Trials on a minibinder for a Microviridae nonstructural protein

The target was a nonstructural protein from unclassified Microviridae, possibly just one domain of it.

Target sequence: MEPQRKGIYAVRDLVADYILSGLIMENTDAPAIRAFHDALANPQSMLAQHPKDYVLLDLGEINLDTGVIIGATPIIIATGSSWLEQKERAEL

Starting binder sequence: SESLTVEISVESLERNGRLVYRVTVRVVLDDGSVAVEVVVELRPEDVDASPVRRIAERAEDKALALYEAQ

Folding the sequences together gives this model.
């Protein structure tokens, strides 16, 4: 029996040099990346105003059975710059 | 079947007036395209606590896991 775990993610503002408030919990990296991309694509979101300013960090995980959080050195797993490049290429 | 290469680079750069070490791990396919890229940015004090090699190994594991999930 495997424990119930979720990944912990956050968005970093590269210009302001801080992590935006609000942690993101998702089962795996893929849904976290999708949520980040959806926010970049949403005109109502702050991220859409300056997409190149933002990156998505993997911060660690939480064990939902015990409540234990295991943090790790943040890893950038997606960037607004890369998303924007893909979007602009698809428009050709 | 595809062959792949894991490329790991470490560079120093300045971010907002502070020294940062940037560890980039890429999964590169045989046609030269980058299938996955992950990045770790470290301050000098973070390197004192954990060697860059160990951090790069964790980043490599993440990059491979992301590749396998595609």
């Amino acid at each position: 029996m495997e424990p119930q775990r979720k990944g912990i993610y956050a968005v970093r503002d590269l210009v302001a040099d801080y992590i935006l408030s609000g942690l993101i919990m998702e089962n795996t990296d893929a849904p976290a990346i999708r949520a980040f991309h959806d926010a970049l694509a949403n005109p109502q979101s702050m991220l859409a105003q300056h997409p190149k300013d933002y990156v998505l960090l993997d911060l660690g995980e939480i064990n939902l059975d015990t409540g234990v959080i295991i943090g790790a050195t943040p890893i950038i797993i997606a960037t607004g710059s890369s998303w924007l490049e893909q979007k602009e290429r698809a428009e050709l | 079947s595809e062959s792949l290469t894991v490329e790991i680079s470490v560079e120093s750069l300045e971010r907002n007036g502070r020294l940062v070490y940037r560890v980039t791990v890429r999964v590169v396919l045989d046609d030269g395209s980058v299938a996955v890229e992950v990045v770790v940015e470290l301050r000098p004090e973070d390197v004192d606590a954990s060697p860059v090699r160990r951090i790069a190994e964790r980043a490599e594991d993440k990059a491979l896991a992301l590749y396998e999930a595609q």

All the structures here were computed rather than measured, so take every effect on binding as a prediction.

The first trial was E37N+V39T+R58Y, two swaps in the binder's third strand and one in its helix. The start had no reliable placement on the target, so the old residues had no known partners. Predicted affinity decreased. The variant found no definite position either, leaving no contacts to explain the drop, and the start remained the current lead.

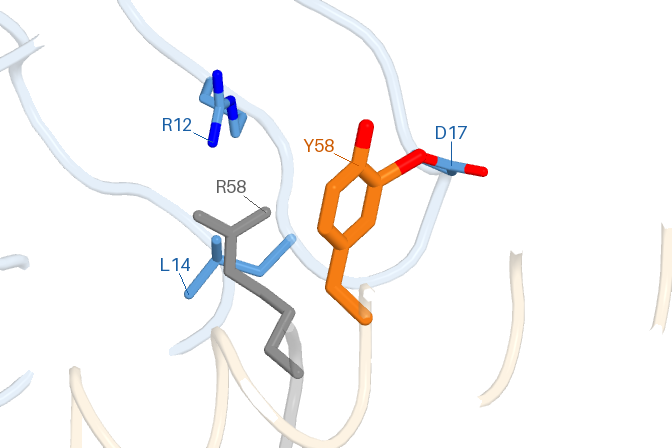
R58Y near target R12, L14 and D17, with the old binder overlaid on the new pose, the old side chain gray, the new one orange and target residues blue. Throughout, dashed lines are the polar contacts of just the one model drawn; the text follows the consensus of the predictions, so the two can differ.

Trial 2, V38H+E41K, changed two more third-strand residues with no established partners. Computed binding went down. The model still could not place the binder, so the cause stayed unclear, and the swaps were dropped.

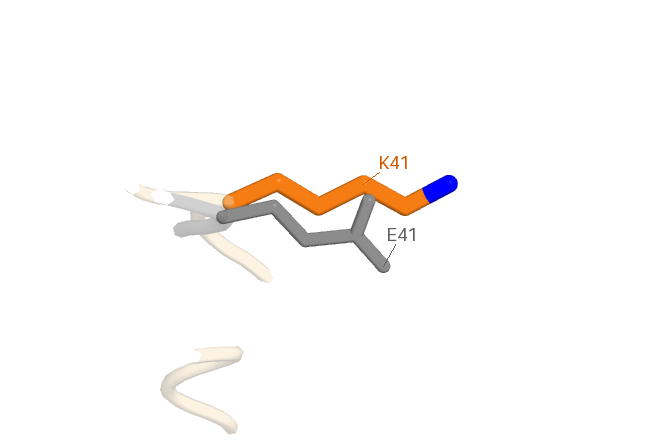
E41K, with the old binder overlaid on the new pose and no target residue near enough to draw.

Trial 3 was L13A+V39I, in the first and third strands, again starting without known contacts. This pair was predicted to strengthen binding and became the current lead. Now there was an interface to look at. Binder I39 lay against target I76, and their backbones shared a hydrogen bond, as paired strands do, while A13 made no consistent contact. Isoleucine keeps valine's strand-friendly branching and adds a carbon, which may have helped it reach I76, though the two swaps were never separated.

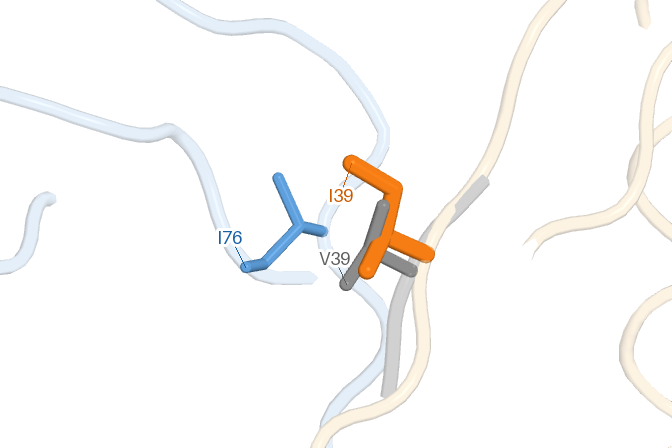
V39I beside target I76.

Trial 4, R54Q, removed a positive charge from a helix position that had no lasting contact with the target. Predicted affinity increased, and the swap was kept. The glutamine stayed clear of the target too, so contacts don't account for the gain.

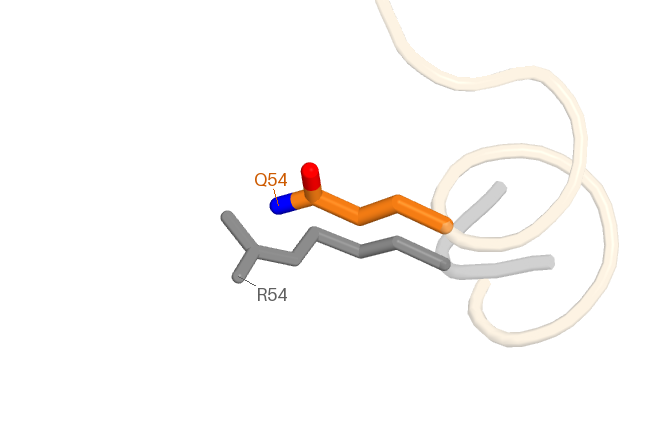
R54Q, with no target residue close enough to show.

Next came R15Y+K62I. Binder R15, in the first strand, formed a salt bridge with target D17 while sitting near the like-charged target R12. Binder K62, in the helix, rested against target D29, I75 and I77 and formed salt bridges with D29 and D58. Computed binding went down sharply, and the current lead stood. The model lost its placement of the binder. Lysine offers a greasy stem to the isoleucines and a charged tip to the aspartates, and isoleucine can do only the first job. That is a likely cost, although R15Y also removed a charge.

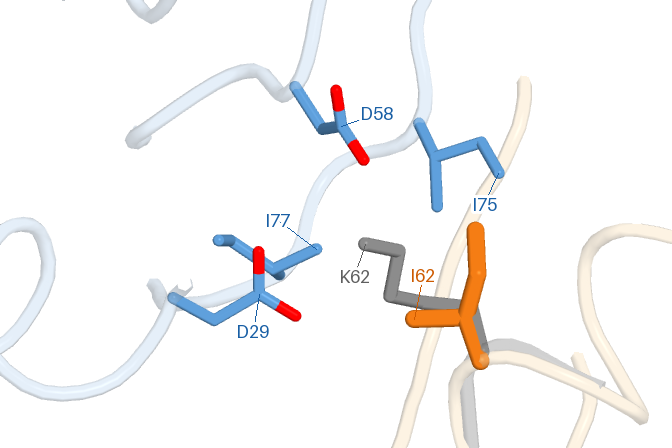
K62I, overlaid on the earlier design's pose, with target D29, D58, I75 and I77.

Trial 6 was R15Y+I39L, changing the binder's partners for target D17 and I76. By the model, this variant was much less likely to bind, and it was set aside. No dependable pose remained. Leucine matches isoleucine in size but branches farther from the backbone, so it may have suited the paired strand less well. Its effect can't be separated from the lost arginine.

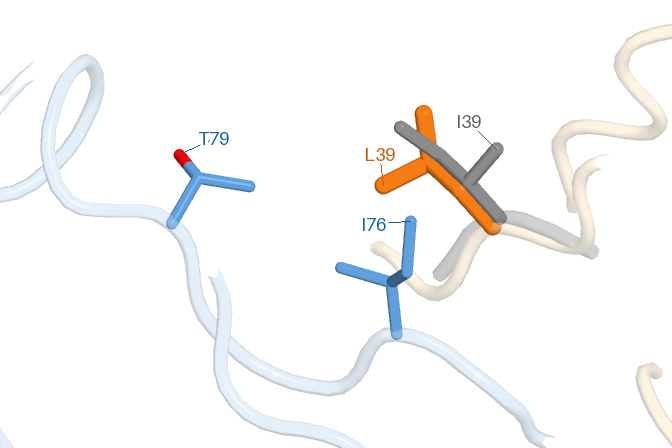
I39L with target I76 and T79.

Trial 7 made a single swap, L42V, at a third-strand residue that only grazed target T73. It was predicted to weaken binding and was not kept. The binder's position became uncertain, which so faint a contact hardly explains. Perhaps leucine helped support the binder's own fold.

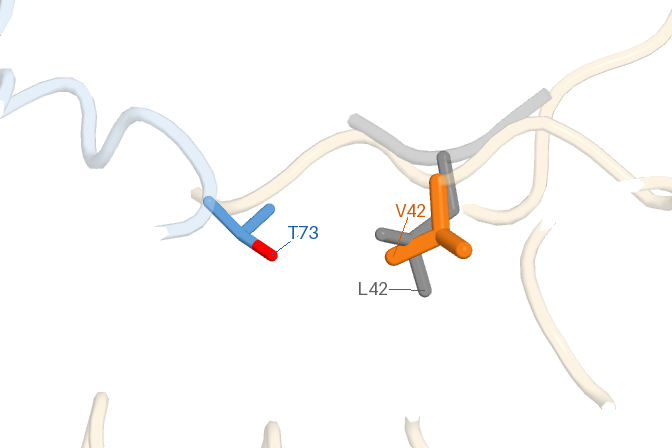
L42V near target T73.

In trial 8, I39V+A59P, the old residues were the strand partner of target I76 and a helix alanine that brushed target I75. Predicted affinity decreased steeply, so the current lead stayed. The model could no longer settle on a complex. Proline lacks the backbone NH that a helix needs and probably distorted it, while the shorter valine may have covered less of I76.

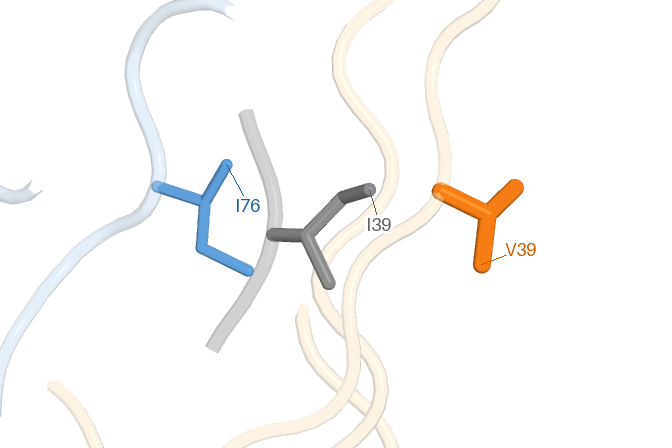
I39V, overlaid on the earlier design's pose, beside target I76.

Trial 9 was R15Y+L66N. Binder R15 still had its salt bridge to target D17, and L66, in the helix, leaned on target D29 and I77. Computed binding went down, and neither swap was carried forward. This time a pose survived. Y15 merely skimmed D17, and N66 touched D29 and hydrogen-bonded to it but no longer reached I77. Binder V38 lost I77 as well. The new hydrogen bond apparently did not repay the missing salt bridge and hydrophobic cover. Since this pose tolerated Y15, the companion swaps probably contributed to the larger losses in trials 5 and 6.

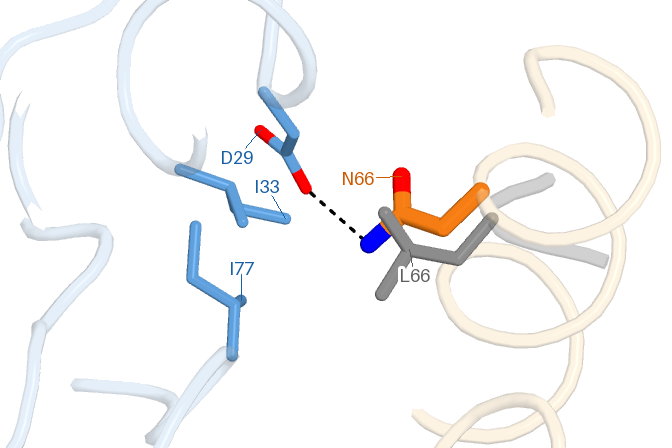
L66N with target D29, I33 and I77.

Trial 10, V40Y, changed a third-strand valine that nestled against target I75. The swap was predicted to weaken binding greatly and was discarded. With tyrosine there, the binder had no clear placement. The likely reason is size, with a large ring crowding a spot that a compact side chain had filled.

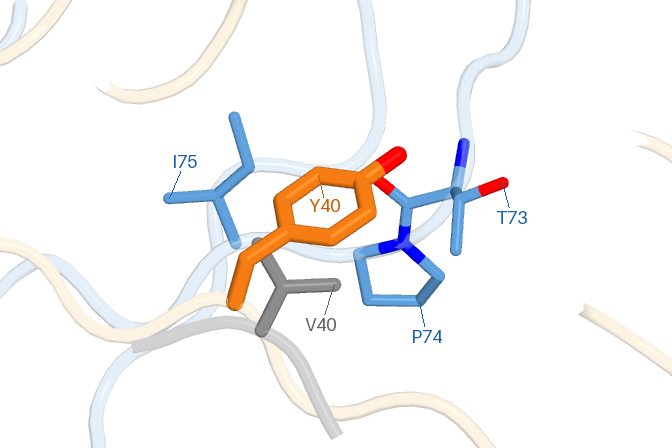
V40Y with target T73, P74 and I75.

Trial 11 was I8T, at a first-strand position with no regular target contact. The variant was more likely to bind, by the model, and took over as the current lead. Threonine made no regular contact either, so any benefit was presumably indirect.

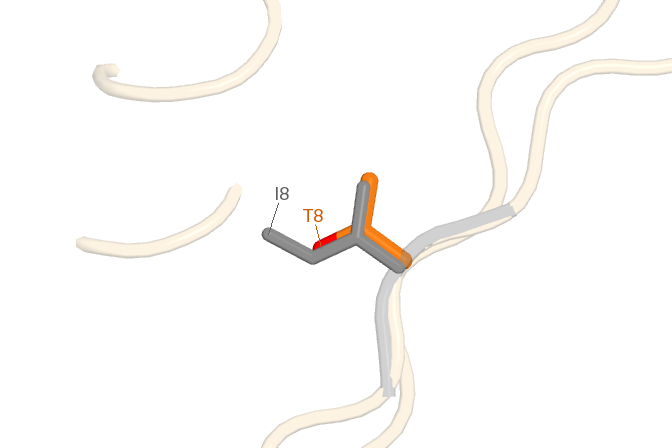
I8T, with no target residue within drawing range.

Trial 12, Y21V+P51Q, changed a second-strand residue and a helix residue, neither of which engaged the target. Computed binding went up, and both swaps were carried forward. The new residues also stayed off the interface. Valine favors strands and glutamine is comfortable in helices, so a steadier fold is possible, but the contacts offer no explanation.

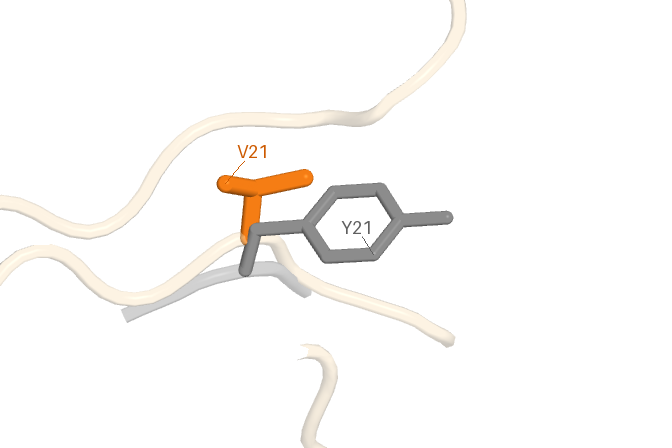
Y21V, with no target residue nearby to show.

Trial 13 was E37Q+L66F. Binder E37 lightly touched target I76 and I77, and L66 sat against target D29 and I77. Predicted affinity decreased by a wide margin, leaving the current lead in place. The model no longer gave a trustworthy pose. Phenylalanine is hydrophobic like leucine, but its rigid ring may have been too bulky here. Losing the charge at binder position 37 could also have mattered.

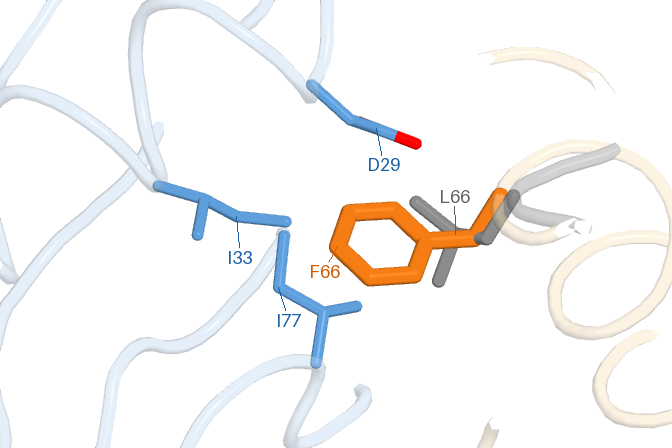
L66F, overlaid on the earlier design's pose, with target D29, I33 and I77.

Trial 14, E37F+L42T, changed two third-strand residues on the fringe of the interface, the first skimming target I76 and I77 and the second target T73. The pair was far less likely to bind, by the model, and was dropped. The placement was lost, which such light contacts don't explain. As in trial 7, a shorter side chain at 42 may have unsettled the binder itself.

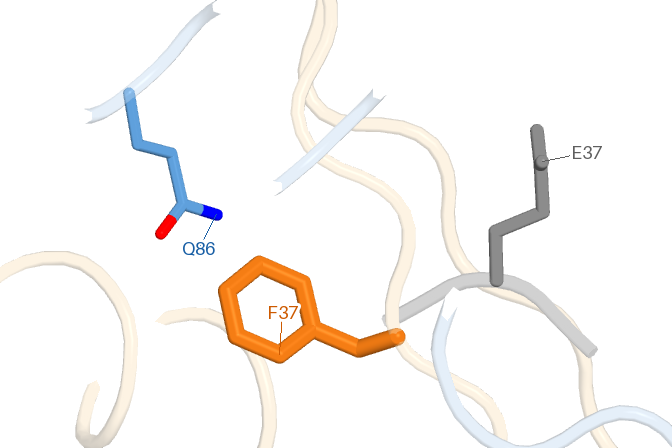
E37F near target Q86.

Trial 15 was E37D+V38K+R58Q. Beside the glancing E37, binder V38 pressed against target I75 and I77. Binder R58 lay on target A72 and I75 and hydrogen-bonded to the backbone of target T73. Computed binding went down heavily, and none of the swaps was kept. No convincing complex emerged. Lysine would have put a charge against hydrophobic side chains, and glutamine may have been too short to reach T73, but the three effects can't be told apart.

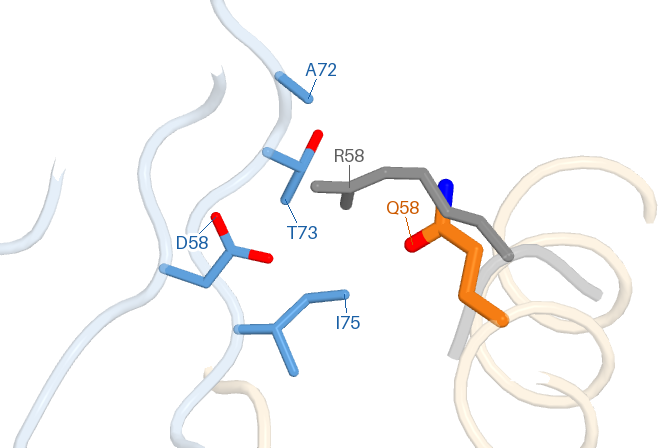
Binder R58Q, overlaid on the earlier design's pose, with target D58, A72, T73 and I75.

Trial 16 was L19P+D61R+L66I. Binder L19, in the second strand, and D61, in the helix, had no persistent target contacts, while L66 touched target D29 and I77. The combination was predicted to strengthen binding and became the current lead. P19 and R61 stayed off the target, but I66 kept both of leucine's partners and added target I33. Elsewhere, binder R15 no longer sat close to the like-charged target R12, and binder I55 lost its contact with target T73. Wider hydrophobic packing and less repulsion are plausible reasons, though no single swap can take the credit.

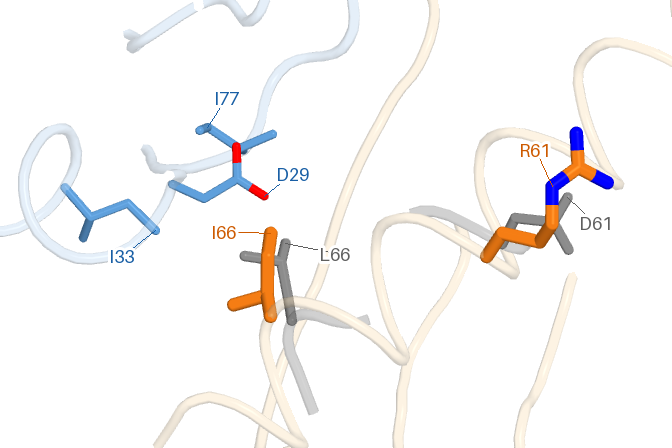
L66I and D61R, with target D29, I33 and I77.

That design was the best overall, with a confidently modeled interface and much higher predicted affinity than the start. It carried I8T+L13A+L19P+Y21V+V39I+P51Q+R54Q+D61R+L66I.

Final binder sequence: SESLTVETSVESAERNGRPVVRVTVRVVLDDGSVAVEVIVELRPEDVDASQVRQIAERAERKALAIYEAQ

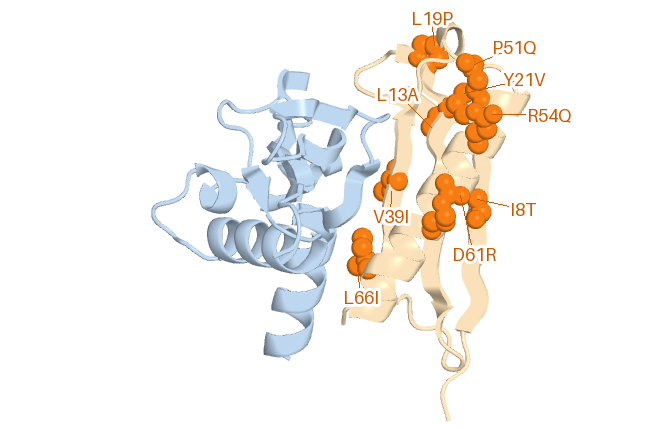
The whole final complex, with the target pale blue, the binder pale orange and the side chains that differ from the start as orange spheres.

So what did this target want? The predictions favored a binder strand paired with target I76, carrying compact, branched hydrophobic side chains: I39 against I76, V38 against target I75 and I77, and V40 against I75. From the binder's helix, they favored long, positive side chains, with R58 lying on I75 and reaching the T73 backbone, and K62 covering both I75 and I77 while pairing with target D29 and D58. Position 66 did best in a design with isoleucine, which touched target D29, I33 and I77. At the edge, binder R15 ended up against target L14, and binder N16 hydrogen-bonded to that residue's backbone.

The predictions argued against a bulky ring at binder position 40 and a shorter side chain at 42, each tested alone. More tentatively, because these came in combinations, they disfavored replacing R15, E37, R58 or K62, putting a charged or polar residue at 38, replacing I39, putting asparagine or phenylalanine at 66, and placing proline in the middle of the helix.